# A nanobody against an AraC family regulator, mutation by mutation

The starting design is a 126-residue nanobody set against a largely helical surface of an AraC family helix-turn-helix protein from the Acinetobacter calcoaceticus/baumannii complex.

Target: MKRTEAYIKEHLHEPLNVEILAEHAGVSVRTLFTGFKNYLGTTPMSYLKELRFEQAHLELMHNENLSVTDVAFKWGFTHLGRFSQEYKRRYGELPSSTRRSGQSEGSGIITSIFS

Starting nanobody: QVQLVESGGGLVQAGDSLRLSCAASGRGFFVLAMAWFRQAPGKEREFVAAIGWLSDLTYYADSVRGRFTISKDNAKNTVNLRMNSLKSEDTAIYYCAALVLEGDDDSDTGTISDYWGQGTQVTVSS

Predicted structure:
Amino acid sequence: MKRTEAYIKEHLHEPLNVEILAEHAGVSVRTLFTGFKNYLGTTPMSYLKELRFEQAHLELMHNENLSVTDVAFKWGFTHLGRFSQEYKRRYGELPSSTRRSGQSEGSGIITSIFS
Amino acid sequence: QVQLVESGGGLVQAGDSLRLSCAASGRGFFVLAMAWFRQAPGKEREFVAAIGWLSDLTYYADSVRGRFTISKDNAKNTVNLRMNSLKSEDTAIYYCAALVLEGDDDSDTGTISDYWGQGTQVTVSS
């Protein structure tokens, strides 16, 4: 389980799917899903997606050389509108807002995602 | 379904320290972030501190920066708040909050929800 988690983290910006992850882990796709649900409470591809959002967030805060579009595509997001909405749900602001403000003040924005 | 249970509150003197803990329990969820809020009598609930689950980014309200430290144990889905140099104005009910991903296990689709604890009283006498 931890080896697969580490593999995902090391290969975040590469094409990954459940077959690649199951092959690396030496298990069936079904066993991979069961392991992730038991250990992490989610699926392998959902876990990968959350890691990719976190990397996009960090990059928008710190890497002024990439546009929002470039960051989204770099991390495998293909629908910019959906990316922006899902990003806002997680971080309390649109990706363009994170890019504009740079390093996040965090506290005001992070509190907006708790109701 | 996720339940948050806070612990560690109590009555202390100004200048003392306390450690709050909050554990998220249940099945079929993944924590994205956890936070502490507080509400003093007659006041609106206010943000205290937060920590990201996949990153280690921490966030603090200005009123507690330098005195309070948020930390986590990802394996136990637990967030902690060490409160040093407590002041009478820190007296409040402290609430744990969690942002979580939950949903069916057939796809990479999930729902993001927030959950709240019942709160734990911290009273700082001068």

Numbering is sequential along each chain, without an antibody scheme. Nanobody framework residues F37, F47 and W116 meet the target's C-terminal stretch, S107 to F114. CDR1 reaches the target loop at G41 and T42, CDR2 lies along target E50 to L58, and CDR3 touches target K37, S46, R90 and F114.

All structures and outcomes here come from computation, not experiment. Mutations are always in the nanobody, and each variant is compared with the parent sequence, the best design so far.

## G52W and L99K

Problem: True or false: G52W with L99K changes predicted binding very little.

Solution: False; it improves. In CDR2, G52 has no steady contact, whereas tryptophan packs against target Y91 and I113. In CDR3, lysine keeps leucine's contacts with target I113 and F114, adds R90 and hydrogen-bonds to the I113 backbone. Either mutation could be responsible, and both enter the parent sequence.

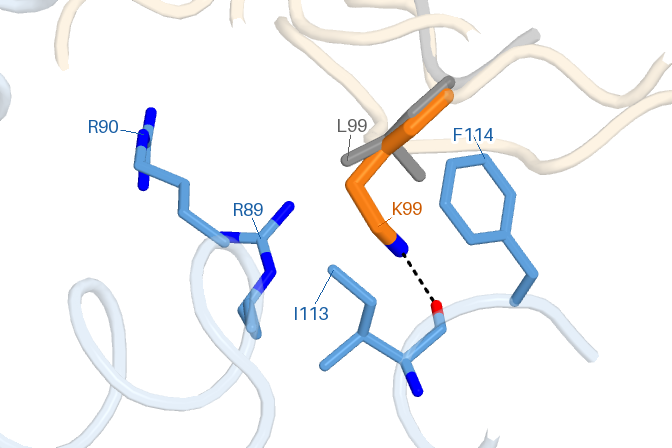
L99K beside target R89, R90, I113 and F114, with the old side chain gray, the new orange and the target blue. Only one of the repeated predictions is pictured each time, with dashes for its possible hydrogen bonds; some don't hold up in repeat predictions, and the text doesn't count them.

## F30L and Y59W

Problem: Does F30L with Y59W tend to improve or spoil predicted binding?

Solution: It tends to spoil it. The smaller CDR1 leucine keeps target T42 but trades L40 and Y47 for E50. In CDR2, tryptophan adds target M61 and G106 to tyrosine's I110 contact. Touching more residues evidently need not help, and the parent sequence stays.

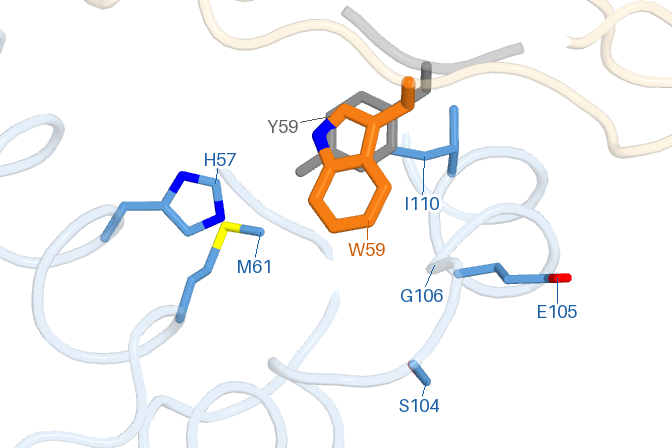
Y59W near target M61, G106 and I110.

## F29A, F30L and W52V

Problem: Assuming the F29A, F30L, W52V variant were built, would it beat the parent sequence?

Solution: Probably not; it is predicted to fall far short, with no reliable pose. F29 only grazes the target, but F30 and W52 pack against separate patches. Shrinking three aromatics together may remove too much support.

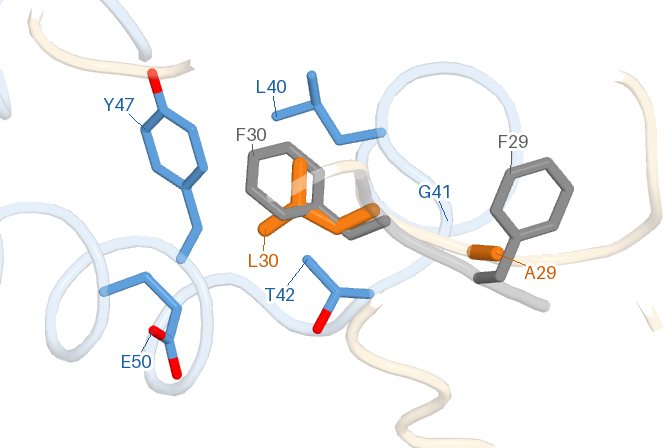
F29A and F30L near target L40, G41, T42 and Y47.

## F29W, W52V and L54R

Problem: Would you expect F29W, W52V and L54R to help engage the target?

Solution: No, they should hinder it severely, and the model cannot place the nanobody confidently. Valine is too short to imitate W52, while arginine puts a charge where CDR2's L54 packs against target E50, L51 and E54. Their shares of the damage are unknown.

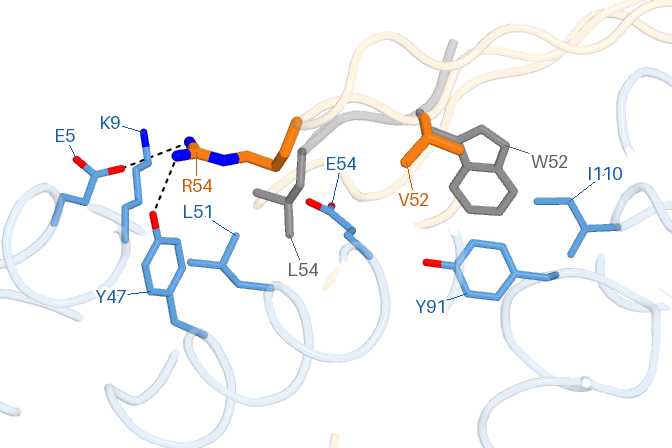
L54R and W52V with target Y47, L51, E54 and Y91.

## L32K and A35I

Problem: True or false: L32K with A35I hardly alters modelled binding.

Solution: False; it deteriorates. In CDR1, lysine adds a salt bridge to leucine's packing on target E50, but approaches the like charge of target R90. Isoleucine touches target I113 where alanine touched F114, and W52 loses I113. Repulsion or crowding could outweigh the bridge.

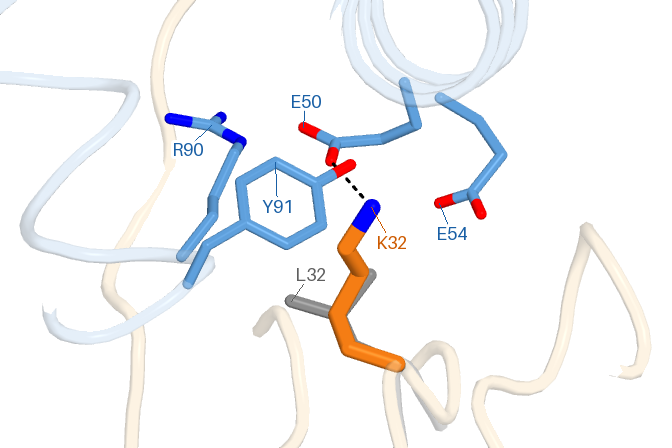
L32K among target E50, E54 and R90.

## D105L and D106S

Problem: Do D105L and D106S tend to strengthen or weaken predicted binding?

Solution: They tend to weaken it. In CDR3, leucine retains the backbone hydrogen bond to target S46 and adds packing on T42, while position 106 stays peripheral. Two negative charges disappear, but the contacts offer no clear explanation.

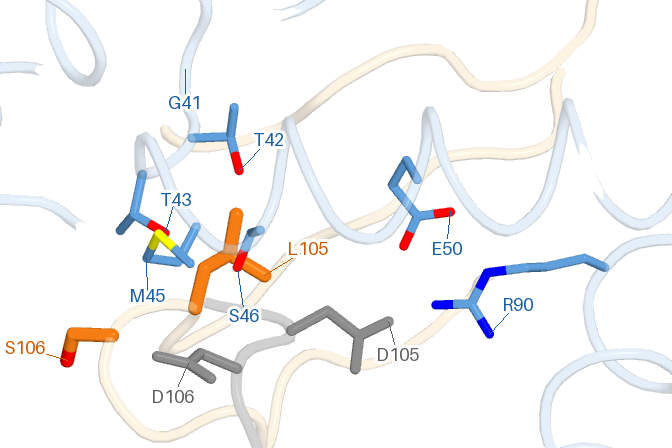
D105L and D106S near target T42, T43 and S46.

## L32K, Y59R and A98F

Problem: If built, would the L32K, Y59R, A98F variant outdo the parent sequence?

Solution: Probably not; it is computed to be much worse. K32 bridges target E50 and E54, again close to R90. Arginine keeps tyrosine's contact with target I110, and CDR3 position 98 still only brushes F114. Nanobody L57 loses target L58, so new charge pairing may come at the expense of fit.

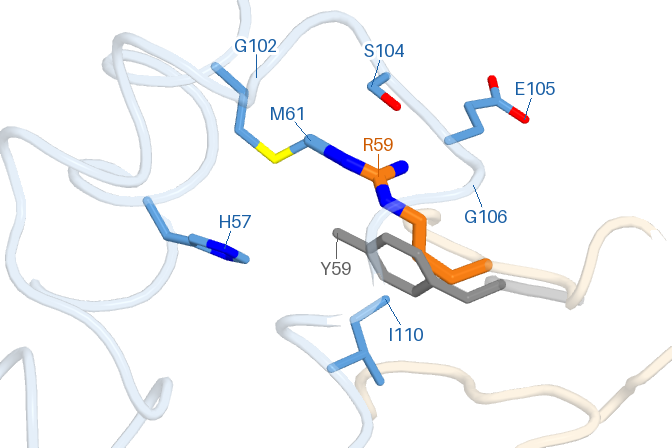
Y59R near target M61, G106 and I110.

## A33L and G103T

Problem: Would you expect A33L and G103T to aid engagement?

Solution: Yes, they should help. CDR1's alanine scarcely reaches target F114, whereas leucine packs against I110, I113 and F114, plausibly filling a hydrophobic gap. In CDR3, threonine hydrogen-bonds to target T42 where glycine had no steady partner, and D105 gains a salt bridge to target K37. Both mutations join the parent sequence.

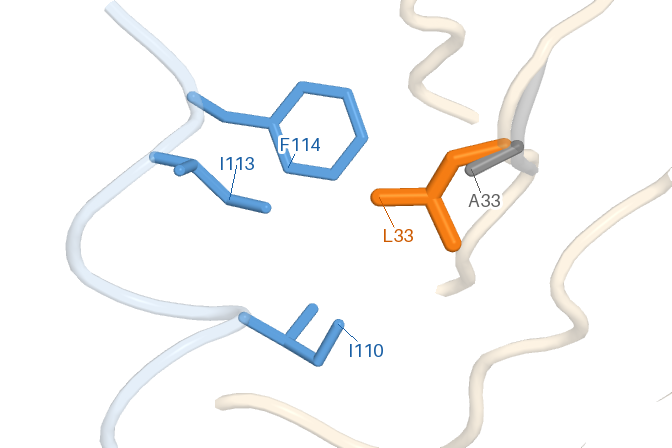
A33L with target I110, I113 and F114.

## L57S, D108I and D114Y

Problem: True or false: L57S, D108I and D114Y leave predicted binding about the same.

Solution: False; it deteriorates sharply, and no dependable pose emerges. Serine removes the CDR2 leucine that covers target L58 and M61. In CDR3, D108 and D114 hydrogen-bond near the interface's two ends, to target S46 and S115, and larger replacements may fit poorly.

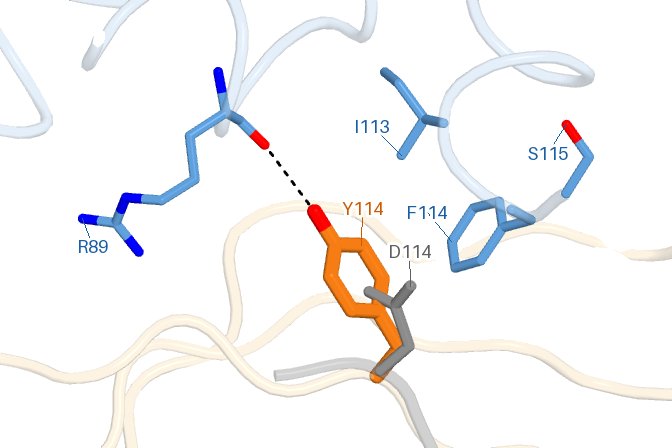
D114Y near target I113, F114 and S115.

## L33R and Y59V

Problem: Does L33R with Y59V improve or spoil modelled binding?

Solution: It spoils it badly. Arginine bridges target E54 and bonds to the R90 backbone, but gives up leucine's packing on I110 and I113. Valine touches target I110 instead of tyrosine's G106, and W52 loses target Y91. Polar gains seem a poor trade for hydrophobic packing here.

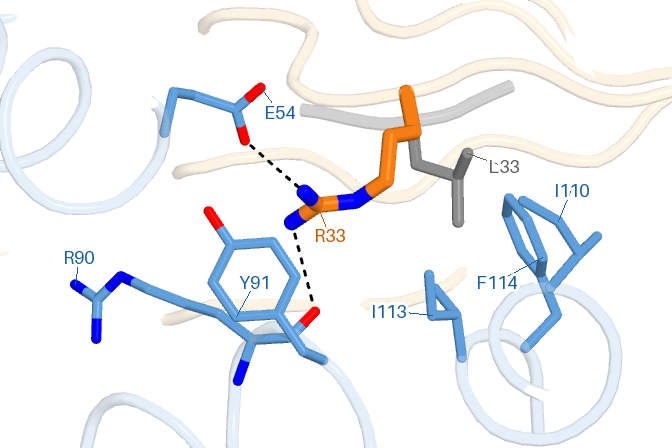
L33R among target E54, R90, I110 and I113.

## F30R, L54V and S55N

Problem: Would a variant with F30R, L54V and S55N bind better than the parent sequence?

Solution: Probably not; it is predicted to trail far behind, without a trustworthy pose. F30 packs on target L40, T42 and Y47, while L54 and S55 cover the helix around target E54. Disturbing both patches may be too much.

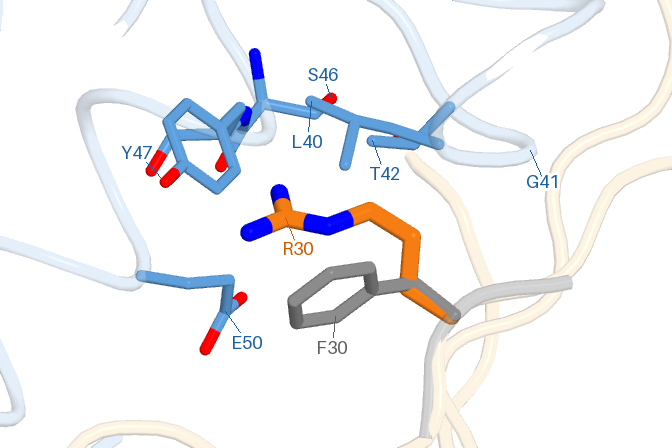
F30R, laid onto the earlier design's pose, near target L40, T42 and Y47.

## L54H and K99E

Problem: Would you expect L54H and K99E to help the nanobody engage?

Solution: No, they should hinder it greatly. Histidine loses leucine's contact with target E50. Glutamate still touches target R90, but forms no salt bridge and loses I113. Unlike lysine, it cannot donate a side-chain hydrogen bond to a backbone carbonyl, which may matter.

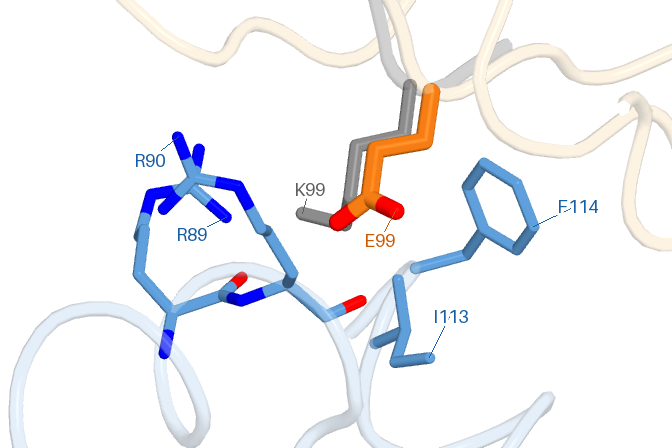
K99E beside target R90, I113 and F114.

## L32Y and L54R

Problem: True or false: L32Y with L54R makes little difference to computed binding.

Solution: False; it becomes far worse, and the pose is uncertain. Both original leucines pack against target E50. A bulky ring and a long charged chain may not fit in their places.

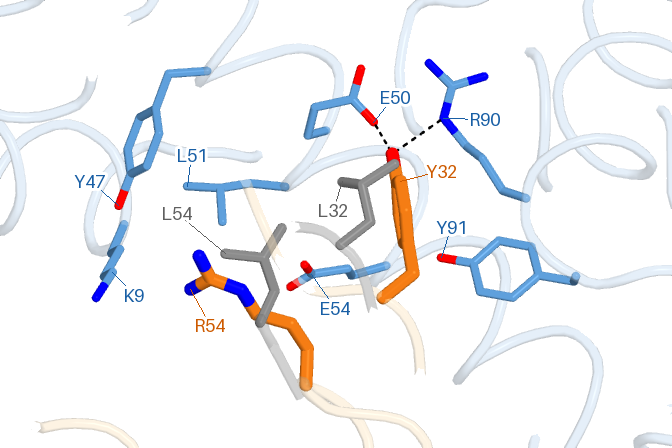
L32Y and L54R around target E50, L51 and E54.

## L32K and L54H

Problem: Does L32K with L54H tend to raise or lower predicted affinity?

Solution: It lowers it substantially. Lysine bridges target E50 and E54 but sits near R90, and histidine retains only target L51 of leucine's partners. F29 also loses its backbone bond to target G41, suggesting that CDR1 shifts.

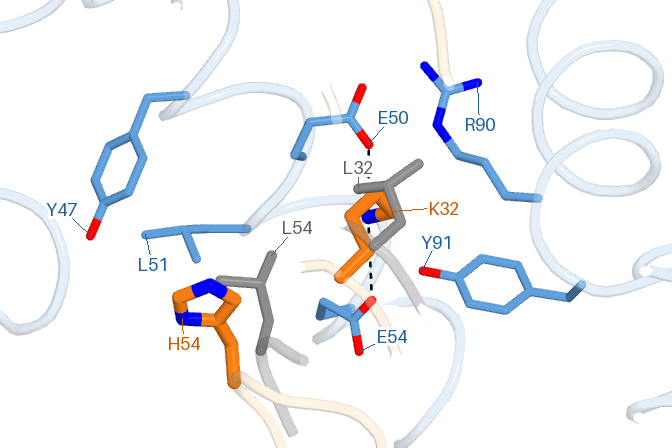
L32K and L54H with target E50, L51, E54 and R90.

## L101N and T103Q

Problem: Assuming the L101N, T103Q variant were made, would it surpass the parent sequence?

Solution: Probably not; it is expected to fall short. In CDR3, asparagine replaces packing on target E50 with hydrogen bonds to E50 and S46. Glutamine bonds to target S46 instead of T42. The new bonds may not repay the cost of taking these amides out of water.

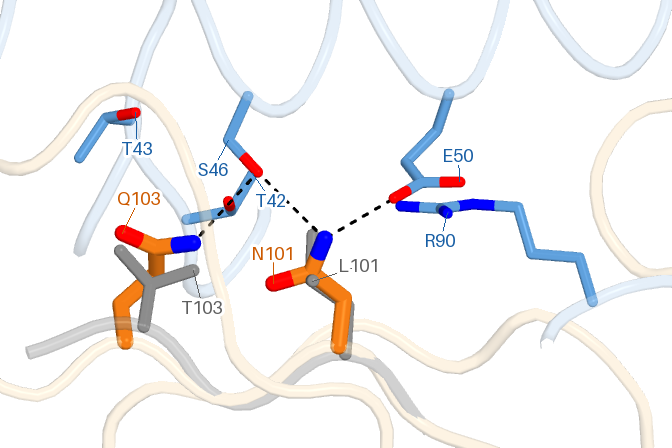
L101N and T103Q near target T42, S46 and E50.

## G28Y, F30L and D114N

Problem: Would you expect G28Y, F30L and D114N to assist engagement?

Solution: Yes, they should. In CDR1, tyrosine packs on target K37 where glycine only grazed G41, and L30 again trades target L40 and Y47 for E50. N114 keeps target F114 and moves its hydrogen bond from the S115 backbone to that of I113. All three enter the parent sequence, although F30L, seen earlier in poorer variants, may simply be tolerated.

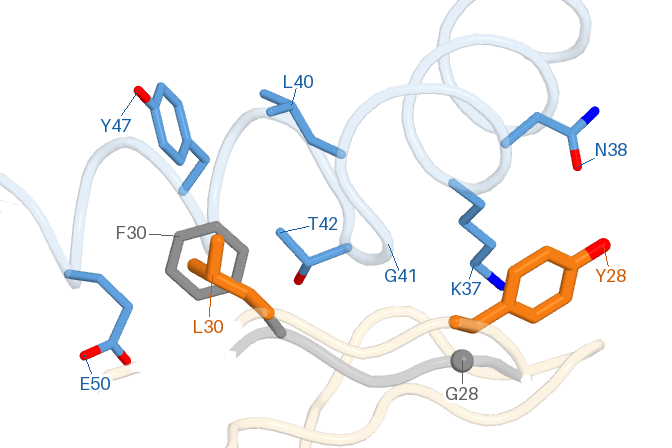
G28Y and F30L near target K37, T42 and E50.

## L32F and A35L

Problem: True or false: L32F with A35L barely affects predicted binding.

Solution: False; it deteriorates greatly. Phenylalanine touches target E50 just as leucine does. L35 adds target I110 to alanine's F114 contact, but L33 loses both, suggesting that the two leucines compete for space.

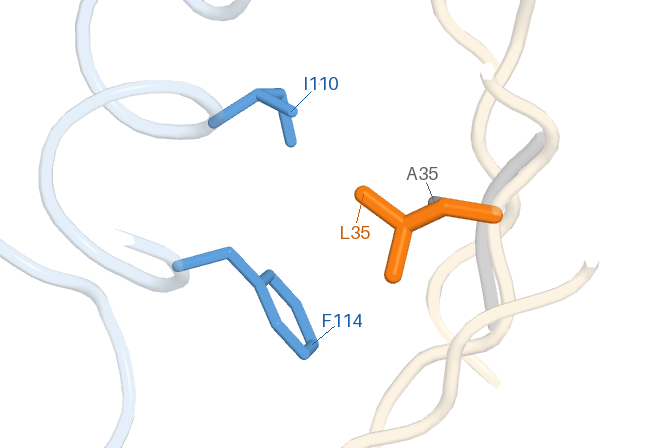
A35L beside target I110 and F114.

## L54K and A97V

Problem: Does L54K with A97V improve or spoil predicted binding?

Solution: It spoils it severely. Lysine hydrogen-bonds to target Y47 but surrenders leucine's packing on E50 and L51, with no salt bridge in return. In CDR3, valine touches target F114 as alanine does. The lost packing is a plausible cause, though unproven.

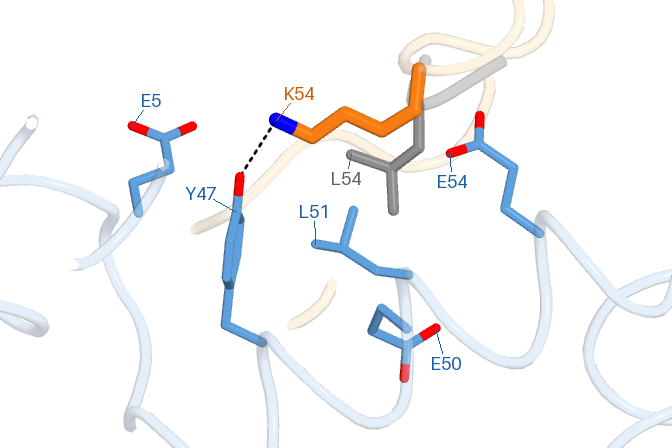
L54K among target Y47, E50, L51 and E54.

## What this target wants

The best design carries G28Y, F30L, A33L, G52W, L99K, G103T and D114N. It is predicted to bind far better than the start, with a confidently modelled interface.

Final nanobody: QVQLVESGGGLVQAGDSLRLSCAASGRYFLVLLMAWFRQAPGKEREFVAAIWWLSDLTYYADSVRGRFTISKDNAKNTVNLRMNSLKSEDTAIYYCAAKVLETDDDSDTGTISNYWGQGTQVTVSS

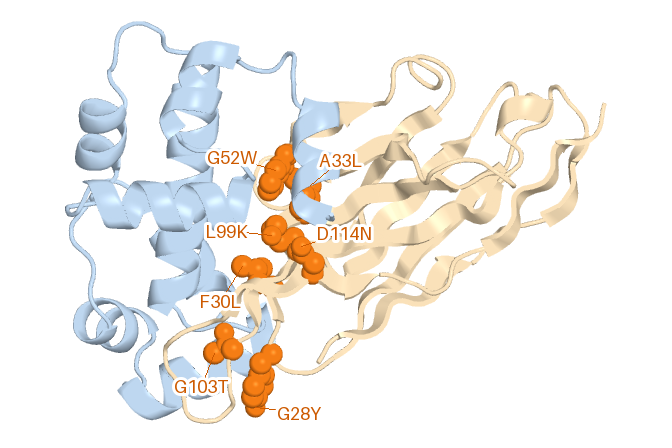
The final complex, with the target pale blue, the nanobody pale orange and changed side chains as orange spheres.

No mutation is tested alone, so these preferences are inferences. The predictions favor hydrophobic cover for target I110, I113 and F114, supplied by nanobody L33, W52 and the framework aromatics, with small alanines at 35 and 97. Along target E50 to M61, they favor leucines at nanobody positions 32, 54, 57 and 101. Around these patches, they favor nanobody K99 and N114 bonding to the target backbone, T103 bonding to target T42, and Y28 against target K37.

They disfavor positive charges at nanobody positions 32, 33 and 54, despite the nearby target glutamates, as well as extra bulk at 35 and shrinking W52. Throughout, well-fitted packing appears to count for more than added salt bridges.